# Side-chain swaps in an antibody Fv against thioredoxin domain-containing protein 17

The starting design was an antibody Fv modelled against a face of thioredoxin domain-containing protein 17 made of helix, strand and loops. All structures and binding effects described here were computed predictions, not measurements.

Target sequence: MAHYEEVNVRGYDEFCQAVSERKGKDIFAYFSGDKDASGKSWCPDCVTAEPIVRGQMSHLPEGSVFIYCQVGERAYWKDSTNAFKKTLKLSGVPTLLRYGTPQKLVEEECFKADLVRMMFTED

Starting design: VH: QVQLQQSGSEMARPGASVKLPCKASGDKFEYYYMHWVKQRHGHGPEWIGNILPYSGRTNYAEKFKNKVTLTVDRSSRTVYMHLSRLTSEDSAVYYCTRFGPRRGRSYWGQGTSLTVSS VL: DILMTQTPLSLPVSLGDQASISCRSSQNFLELFGNNYVEWYLQRPGQSPKLLIYKASKRASGVPDRFSGSGSGTDFTLKISRVEAEDLGIYYCFQLTMFPYTFGGGTKLEIK

Structure prediction before any mutation:
Amino acid sequence: MAHYEEVNVRGYDEFCQAVSERKGKDIFAYFSGDKDASGKSWCPDCVTAEPIVRGQMSHLPEGSVFIYCQVGERAYWKDSTNAFKKTLKLSGVPTLLRYGTPQKLVEEECFKADLVRMMFTED
Amino acid sequence: QVQLQQSGSEMARPGASVKLPCKASGDKFEYYYMHWVKQRHGHGPEWIGNILPYSGRTNYAEKFKNKVTLTVDRSSRTVYMHLSRLTSEDSAVYYCTRFGPRRGRSYWGQGTSLTVSS
Amino acid sequence: DILMTQTPLSLPVSLGDQASISCRSSQNFLELFGNNYVEWYLQRPGQSPKLLIYKASKRASGVPDRFSGSGSGTDFTLKISRVEAEDLGIYYCFQLTMFPYTFGGGTKLEIK
Repeated sequence: MAHYEEVNVRGYDEFCQAVSERKGKDIFAYFSGDKDASGKSWCPDCVTAEPIVRGQMSHLPEGSVFIYCQVGERAYWKDSTNAFKKTLKLSGVPTLLRYGTPQKLVEEECFKADLVRMMFTED
Repeated sequence: QVQLQQSGSEMARPGASVKLPCKASGDKFEYYYMHWVKQRHGHGPEWIGNILPYSGRTNYAEKFKNKVTLTVDRSSRTVYMHLSRLTSEDSAVYYCTRFGPRRGRSYWGQGTSLTVSS
Repeated sequence: DILMTQTPLSLPVSLGDQASISCRSSQNFLELFGNNYVEWYLQRPGQSPKLLIYKASKRASGVPDRFSGSGSGTDFTLKISRVEAEDLGIYYCFQLTMFPYTFGGGTKLEIK
């Protein structure tokens, strides 16, 4: 049975800590606008993409890590100097990426289940 | 199985432009990045850039950013590499290729030999 | 850009010899990127490159077990335990961790 670890973090520092603890593993990261008290992200595309991404997680490689990262509040995200944009070169949310490569799915690309699956399996 | 079909030879004059095709066979064309690689005679390969056919989103090495444009025709399952303002430095074999970091799969076209001469 | 430096540039061998080819990166892949996405290719004359090793140490499908890859971080090695005639050609290391993806300069494996 394939096993993966899911890690939930918020903000760039927690993301970096989670990555540093898991060197050598296949790390996939999903970046979403923060959820409010009702559990709904301020990012409508993130709301749409999340169930699609989660629907493909059975295809994650054995021993891999999936990091769910809330990037912060909308105002922080809109600041073009935020750490996610400067260091990870994120251009939008949602973003799904394979950490340690420049391979990304951005915004509406995350709506396509076949692309998400290919990101996880990359044959 | 994936096969990548390229033209064999192309000739052009300095200052002209060319459009090199790479036609993919097999399923799931839209969901795999297509990469392009330049190899001058007697030199090692250089990665040019890639395109995701589903969205048309591209990435380019800085060296090629003002030389190369990648496009896709999804209906014909063909990626095109457009090279502009040709010089003799552009004479090389150009490969299209699909590869990824995880499963050890790498598919290469046979290459297009481009000769730029006056 | 990540520089991939191969040594030697030329490696003359007799058939049956062991061969060892080195590739050094200008960046530590494990520390900076969390993994070693380095590949080795063989290019025979007139042919496209063919994948031998991926993720630094894993053999691609159909590649004989006389090929092995090792290394982590900055230093990567390809070894051939017993060179056969079909192994002659130019070997390239390749990183696919950071754009632009970059190849090493190549090592020509040739008969003495």

Numbering is sequential along each chain. Binder residues are marked heavy or light, and unmarked residues belong to the target.

Heavy CDR-H1 and CDR-H2 covered the region from Glu109 to Met118, with heavy Arg57 bonding to Glu109 and the Lys104 backbone. Heavy CDR-H3 lay against Arg98 and Glu122. The light chain met the Gly24–Asp26 segment and the Gly100–Pro102 loop.

## Heavy p.Tyr54Val and light p.Phe33Gln

With heavy p.Tyr54Val and light p.Phe33Gln included, the mutant was predicted to underperform the starting design. Heavy Tyr54 had rested on Lys112 and Leu115, whereas the shorter valine reached only Lys112. Light Gln33 kept the phenylalanine's contact with Gly100 and added a hydrogen bond to its backbone. Either swap could have been responsible, and neither was kept.

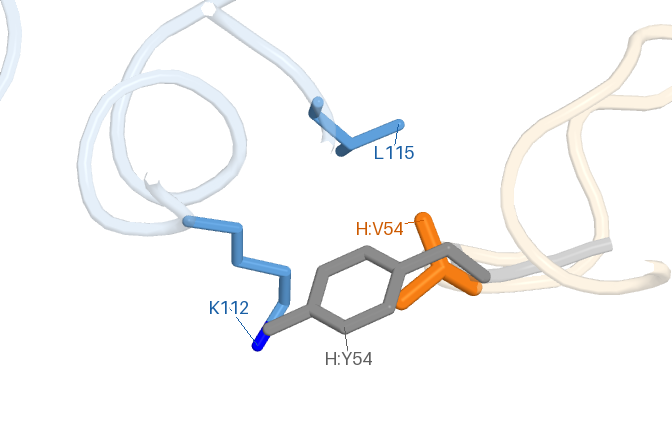
Heavy p.Tyr54Val beside Lys112 and Leu115, with the old side chain gray, the new one orange and target residues blue. These views use one predicted model apiece and draw its polar contacts as dashes; a bond that most other predictions lack is treated as absent in the text.

## Heavy p.Arg105Leu and light p.Phe99Leu

Carrying heavy p.Arg105Leu and light p.Phe99Leu, the mutant was predicted to bind much like the best design so far. Heavy Arg105 had only grazed Asp123, and its replacement made no lasting contact. Light Leu99 lay against Pro102 as the ring had, suggesting that either nonpolar group could serve. The pose shifted, and the pair was set aside.

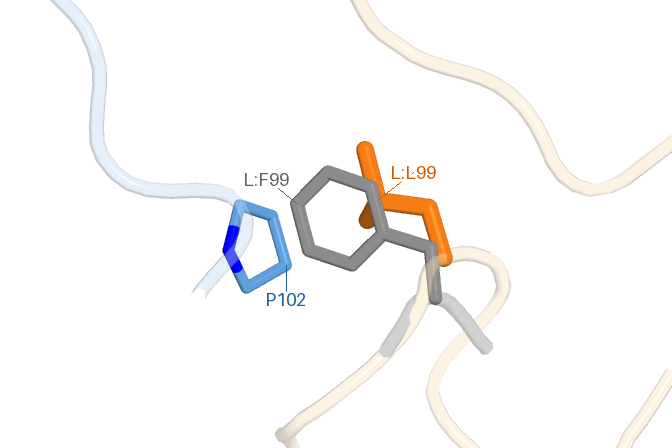
Light p.Phe99Leu beside Pro102.

## Heavy p.Arg57Trp and heavy p.Pro101Arg

Introducing heavy p.Arg57Trp and heavy p.Pro101Arg gave far looser predicted binding, and both were dropped. The mutant could not be placed reliably, so its contacts were unknown. Tryptophan could not have reproduced heavy Arg57's salt bridge to Glu109, while replacing heavy Pro101 put a positive charge where the proline had met Arg98 and Glu122. Either change might have disrupted the fit.

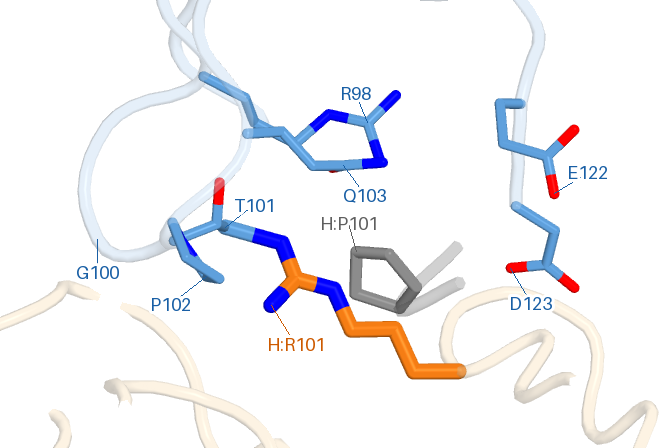
Heavy p.Pro101Arg with Arg98, the Gly100–Gln103 loop, Glu122 and Asp123.

## Light p.Phe33Tyr

Grafting light p.Phe33Tyr onto the best design so far left its modelled grip about the same. The phenylalanine had lain against Gly100, while the tyrosine only brushed Tyr99 and Gly100. The added hydroxyl seemed tolerable but brought no evident benefit, and the swap was not adopted here.

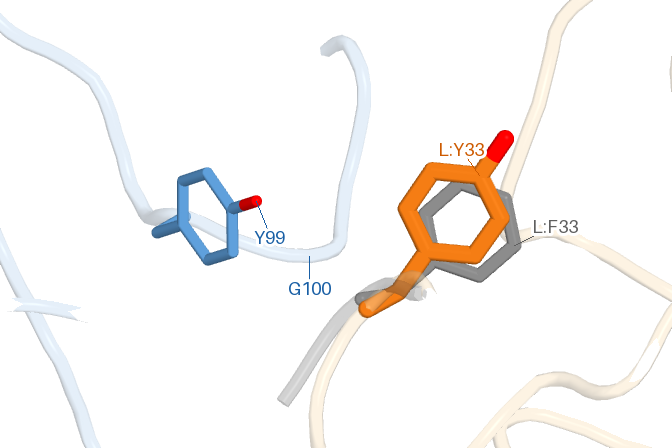
Light p.Phe33Tyr beside Tyr99 and Gly100.

## Heavy p.Ser55Trp

Compared with the best design so far, the heavy p.Ser55Trp mutant showed little change in predicted affinity. The serine's hydrogen bond to Glu109 gave way to a broad ring lying across Glu108, Glu109 and Leu115, and heavy Lys28 gained a salt bridge to Asp114. These gains may simply have offset the lost bond. The serine stayed.

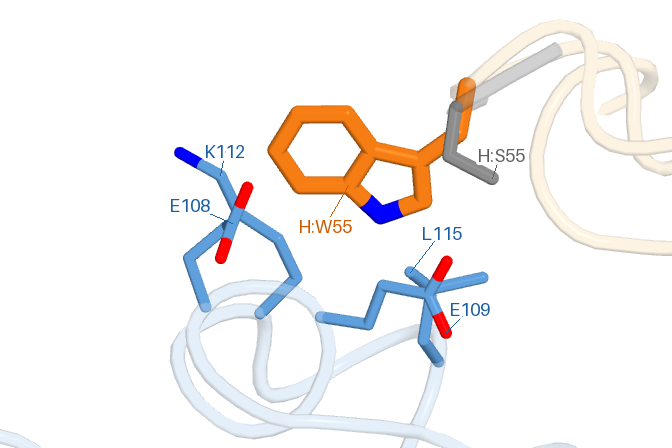
Heavy p.Ser55Trp among Glu108, Glu109, Lys112 and Leu115.

## Heavy p.Phe99Glu

For heavy p.Phe99Glu, predicted binding held steady. The phenylalanine had scarcely reached Glu122, whereas the glutamate hydrogen-bonded to Gln103. Meanwhile, heavy Arg102 lost its salt bridge to Asp26 and its contact with Pro61, perhaps cancelling any gain. The swap was not kept.

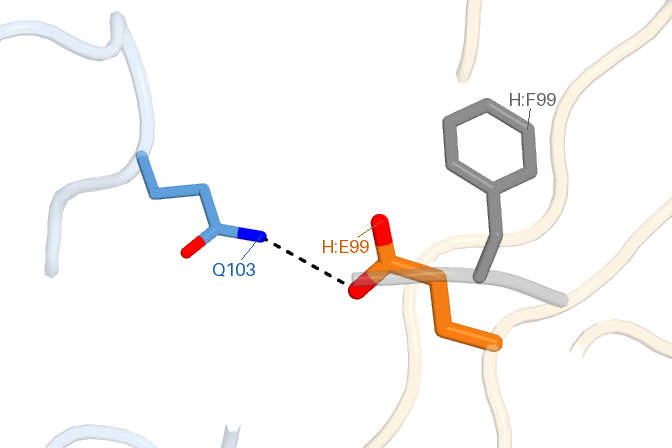
Heavy p.Phe99Glu beside Gln103.

## Heavy p.Arg57Met

With heavy p.Arg57Met included, the mutant was predicted to fall far short of the best design so far and was discarded. Methionine, long but uncharged, lost the salt bridge to Glu109 and the hydrogen bond to the Lys104 backbone, retaining only a glancing contact with Glu109. Heavy Tyr33 also lost its bond to Lys104. The arginine therefore appeared to anchor its neighbours as well as itself.

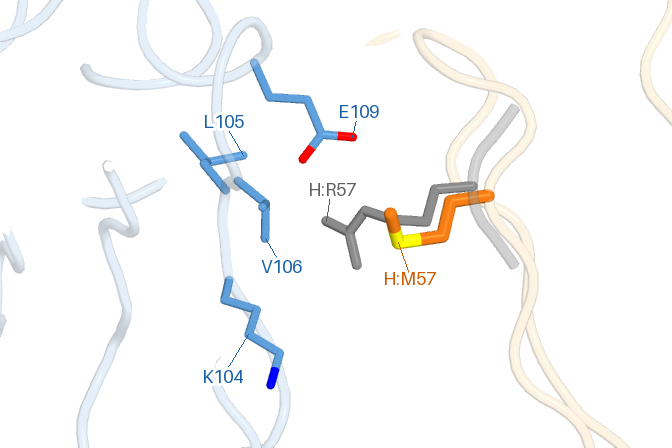
Heavy p.Arg57Met with Lys104, Leu105, Val106 and Glu109.

## Heavy p.Tyr54Gln

Carrying heavy p.Tyr54Gln, the mutant was predicted to bind about as well as the best design so far. Glutamine reached both Lys112 and Leu115, as tyrosine had, which suggested that this position did not require a ring. The tyrosine was retained.

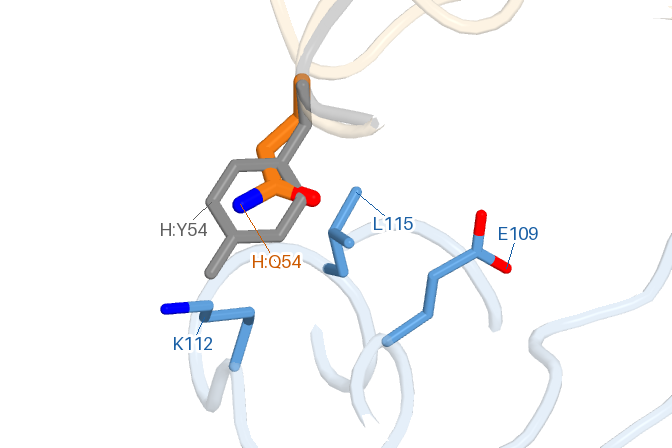
Heavy p.Tyr54Gln near Glu109, Lys112 and Leu115.

## Light p.Phe33Ile

Introducing light p.Phe33Ile gave looser predicted binding, and the swap was dropped. Isoleucine kept the Gly100 contact and added Tyr99, so lost contacts did not explain the result. A flat ring may have fitted the exposed glycine backbone better than a branched chain. Light Lys55 also came close to the similarly charged Arg98.

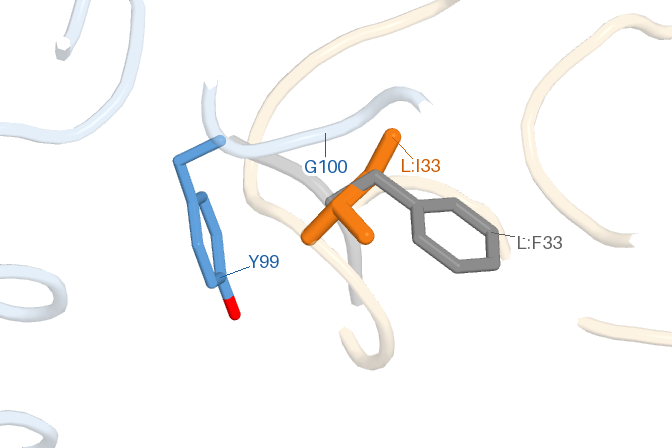
Light p.Phe33Ile beside Tyr99 and Gly100.

## Heavy p.Tyr54Asn

Grafting heavy p.Tyr54Asn onto the best design so far left its predicted grip essentially unchanged. Asparagine preserved the contacts with Lys112 and Leu115 and added a hydrogen bond to Lys112. As with glutamine, an amide seemed an adequate substitute while both residues stayed in reach. The swap was not adopted.

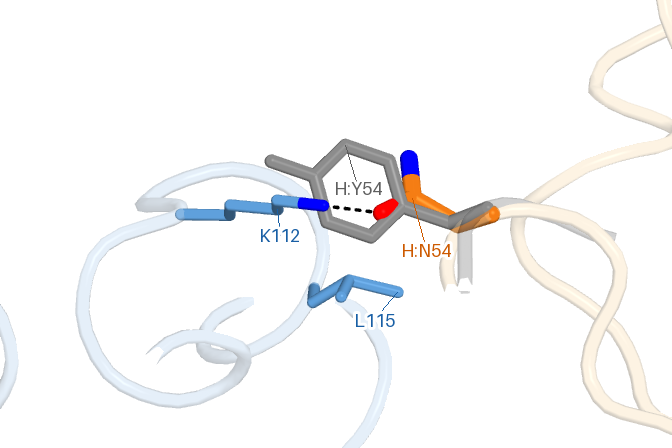
Heavy p.Tyr54Asn beside Lys112 and Leu115.

## Light p.Phe33Met and light p.Leu96Asp

Compared with the best design so far, the mutant carrying light p.Phe33Met and light p.Leu96Asp showed a large loss of predicted affinity. Their contacts hardly changed: light Met33 still met Gly100, and light Asp96, like the leucine, only skirted Thr101 and Pro102. Losing the ring or placing a charge in a formerly nonpolar spot could have been costly, but the effects were not separated. Both swaps were discarded.

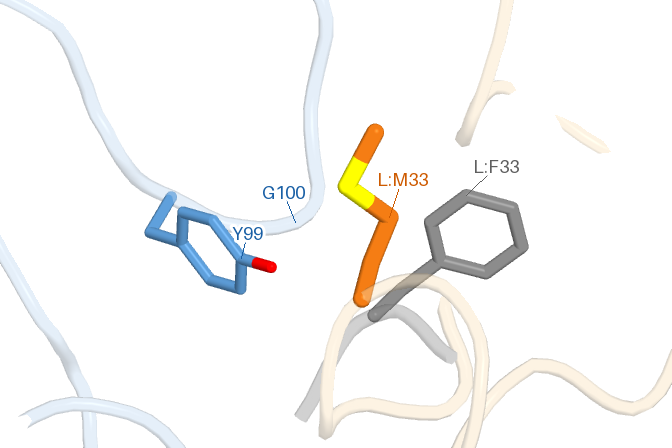
Light p.Phe33Met beside Tyr99 and Gly100.

## Light p.Leu30Phe

For light p.Leu30Phe, predicted binding improved. The leucine had made only marginal contact with Lys23 and Gly24, whereas the larger ring settled against both, and the backbone of light Glu31 gained a hydrogen bond to Lys23. The ring probably filled a gap at this loop. This mutant became the best design so far.

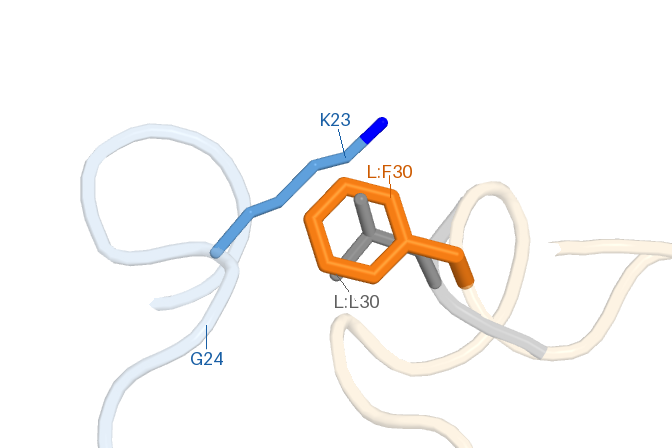
Light p.Leu30Phe beside Lys23 and Gly24.

## Heavy p.Arg57Phe

With heavy p.Arg57Phe included, the mutant was predicted to underperform the best design so far by a wide margin. The ring made neither of the arginine's bonds and merely grazed Glu109. Heavy Tyr33 again lost its bond to Lys104, and heavy Ser55 its close fit against Glu109. Bulk apparently could not replace a charged hydrogen-bond donor, and the arginine stayed.

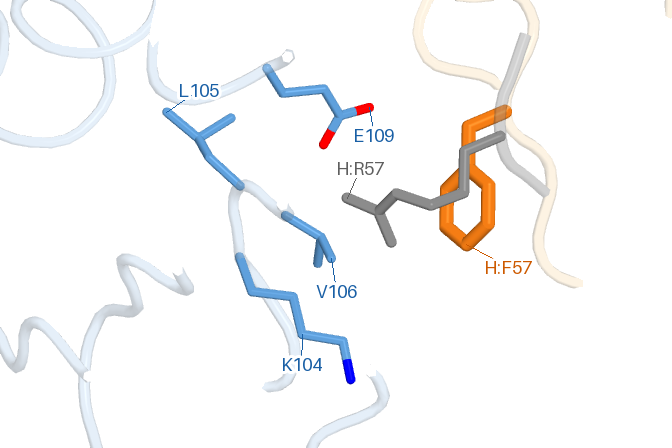
Heavy p.Arg57Phe with Lys104, Leu105, Val106 and Glu109.

## Heavy p.Tyr32Phe

Carrying heavy p.Tyr32Phe, the mutant was predicted to bind no differently from the best design so far. In that design, heavy Tyr32 touched Met118 and hydrogen-bonded to the Asp123 backbone. Phenylalanine gave up the bond but lay against Met118, Glu122 and Asp123, so the hydroxyl seemed dispensable. The swap was not kept.

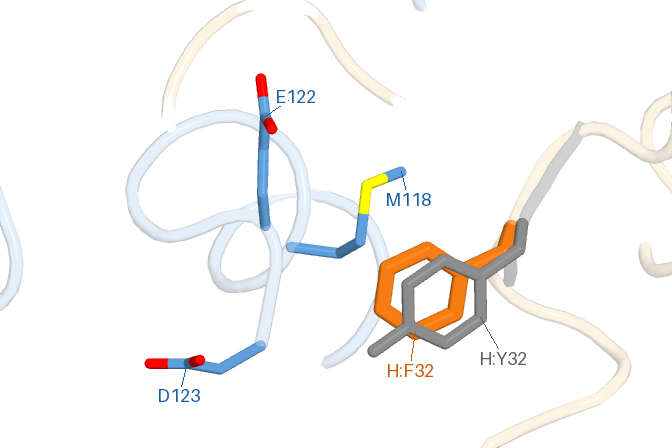
Heavy p.Tyr32Phe with Met118, Glu122 and Asp123.

## Heavy p.Arg102Ile

Introducing heavy p.Arg102Ile gave tighter predicted binding. In the best design so far, the arginine lay against Pro61, Arg98 and Glu122, with its positive charge close to that of Arg98. Isoleucine nestled against Asp26, Phe28 and Glu122 and preserved the backbone hydrogen bond to Glu122. Relief of charge repulsion and a nonpolar contact with Phe28 plausibly both helped. The swap was carried forward alongside light p.Leu30Phe.

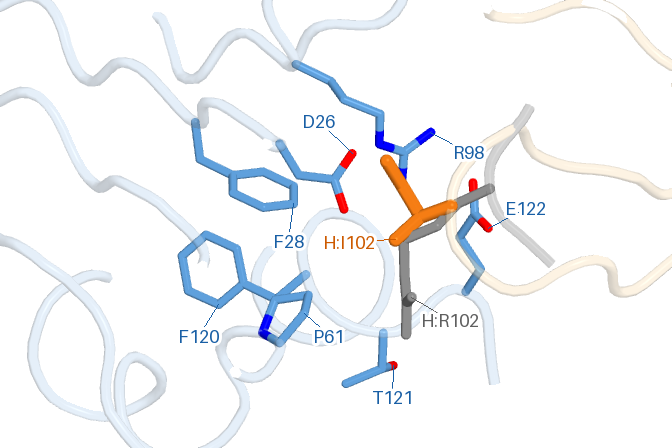
Heavy p.Arg102Ile among Asp26, Phe28, Pro61, Arg98 and Glu122.

## Heavy p.Tyr33Phe and light p.Phe33Tyr

Grafting heavy p.Tyr33Phe and light p.Phe33Tyr onto the best design so far improved its modelled grip, and both were kept. Heavy Phe33 stayed against Gln103 and Met118 but lacked the tyrosine's hydrogen bond to the Lys104 backbone. Light Tyr33 met Tyr99 and Gly100, as its predecessor did in this background, and heavy Leu52 gained contact with Glu109. These changes did not clearly explain the improvement. The light swap had been neutral alone in an earlier background, but the heavy swap was never isolated, so neither could be credited.

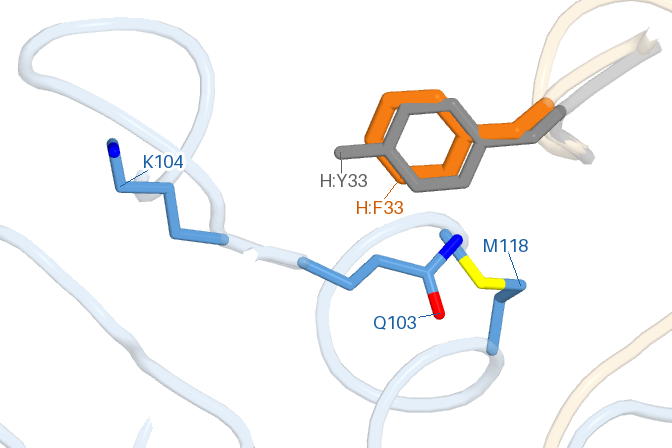
Heavy p.Tyr33Phe with Gln103, Lys104 and Met118.

## The final design

The best design overall combined heavy p.Tyr33Phe and p.Arg102Ile with light p.Leu30Phe and p.Phe33Tyr. It was predicted to bind far better than the starting design, with a confidently modelled interface.

Final sequence: VH: QVQLQQSGSEMARPGASVKLPCKASGDKFEYYFMHWVKQRHGHGPEWIGNILPYSGRTNYAEKFKNKVTLTVDRSSRTVYMHLSRLTSEDSAVYYCTRFGPIRGRSYWGQGTSLTVSS VL: DILMTQTPLSLPVSLGDQASISCRSSQNFFELYGNNYVEWYLQRPGQSPKLLIYKASKRASGVPDRFSGSGSGTDFTLKISRVEAEDLGIYYCFQLTMFPYTFGGGTKLEIK

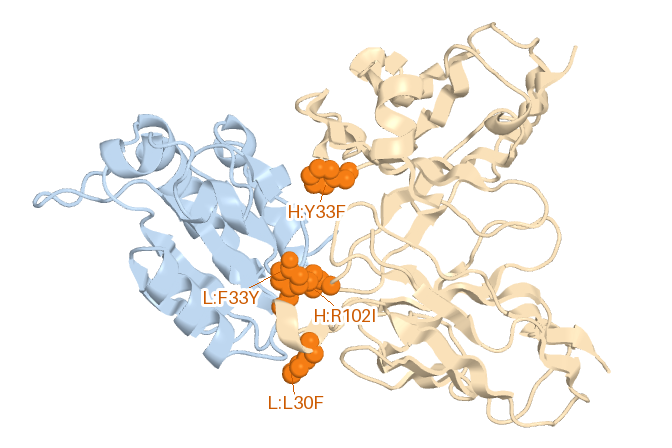
The final complex, with the target pale blue, the binder pale orange and side chains that differ from the start shown as orange spheres.

## What the predictions favored at this target

The clearest preference was for heavy Arg57, bridging Glu109 and the Lys104 backbone; every mutant lacking it fared far worse in the predictions. Modelled binding benefited from a large aromatic at light 30, against Lys23, and a nonpolar side chain at heavy 102, against Phe28. Light 33 favored phenylalanine or tyrosine over the Tyr99–Gly100 loop.

Aromatics at heavy 31–33 covered Lys112, Leu115 and Met118, and the hydroxyls at heavy 32 and 33 appeared optional. Heavy 54 accepted tyrosine or an amide that reached both Lys112 and Leu115, while heavy 55 and 99 tolerated large changes without predicted gain. Light Tyr37 and light Lys55 bonded to Asp26, and light Tyr101 met Pro102, but their importance was untested.

The predictions argued against nonpolar replacements at heavy 57, non-aromatic side chains at light 33 and, probably, a positive charge at heavy 102 beside Arg98. Valine at heavy 54, arginine at heavy 101 and aspartate at light 96 remained suspect, although each was tried only alongside another swap.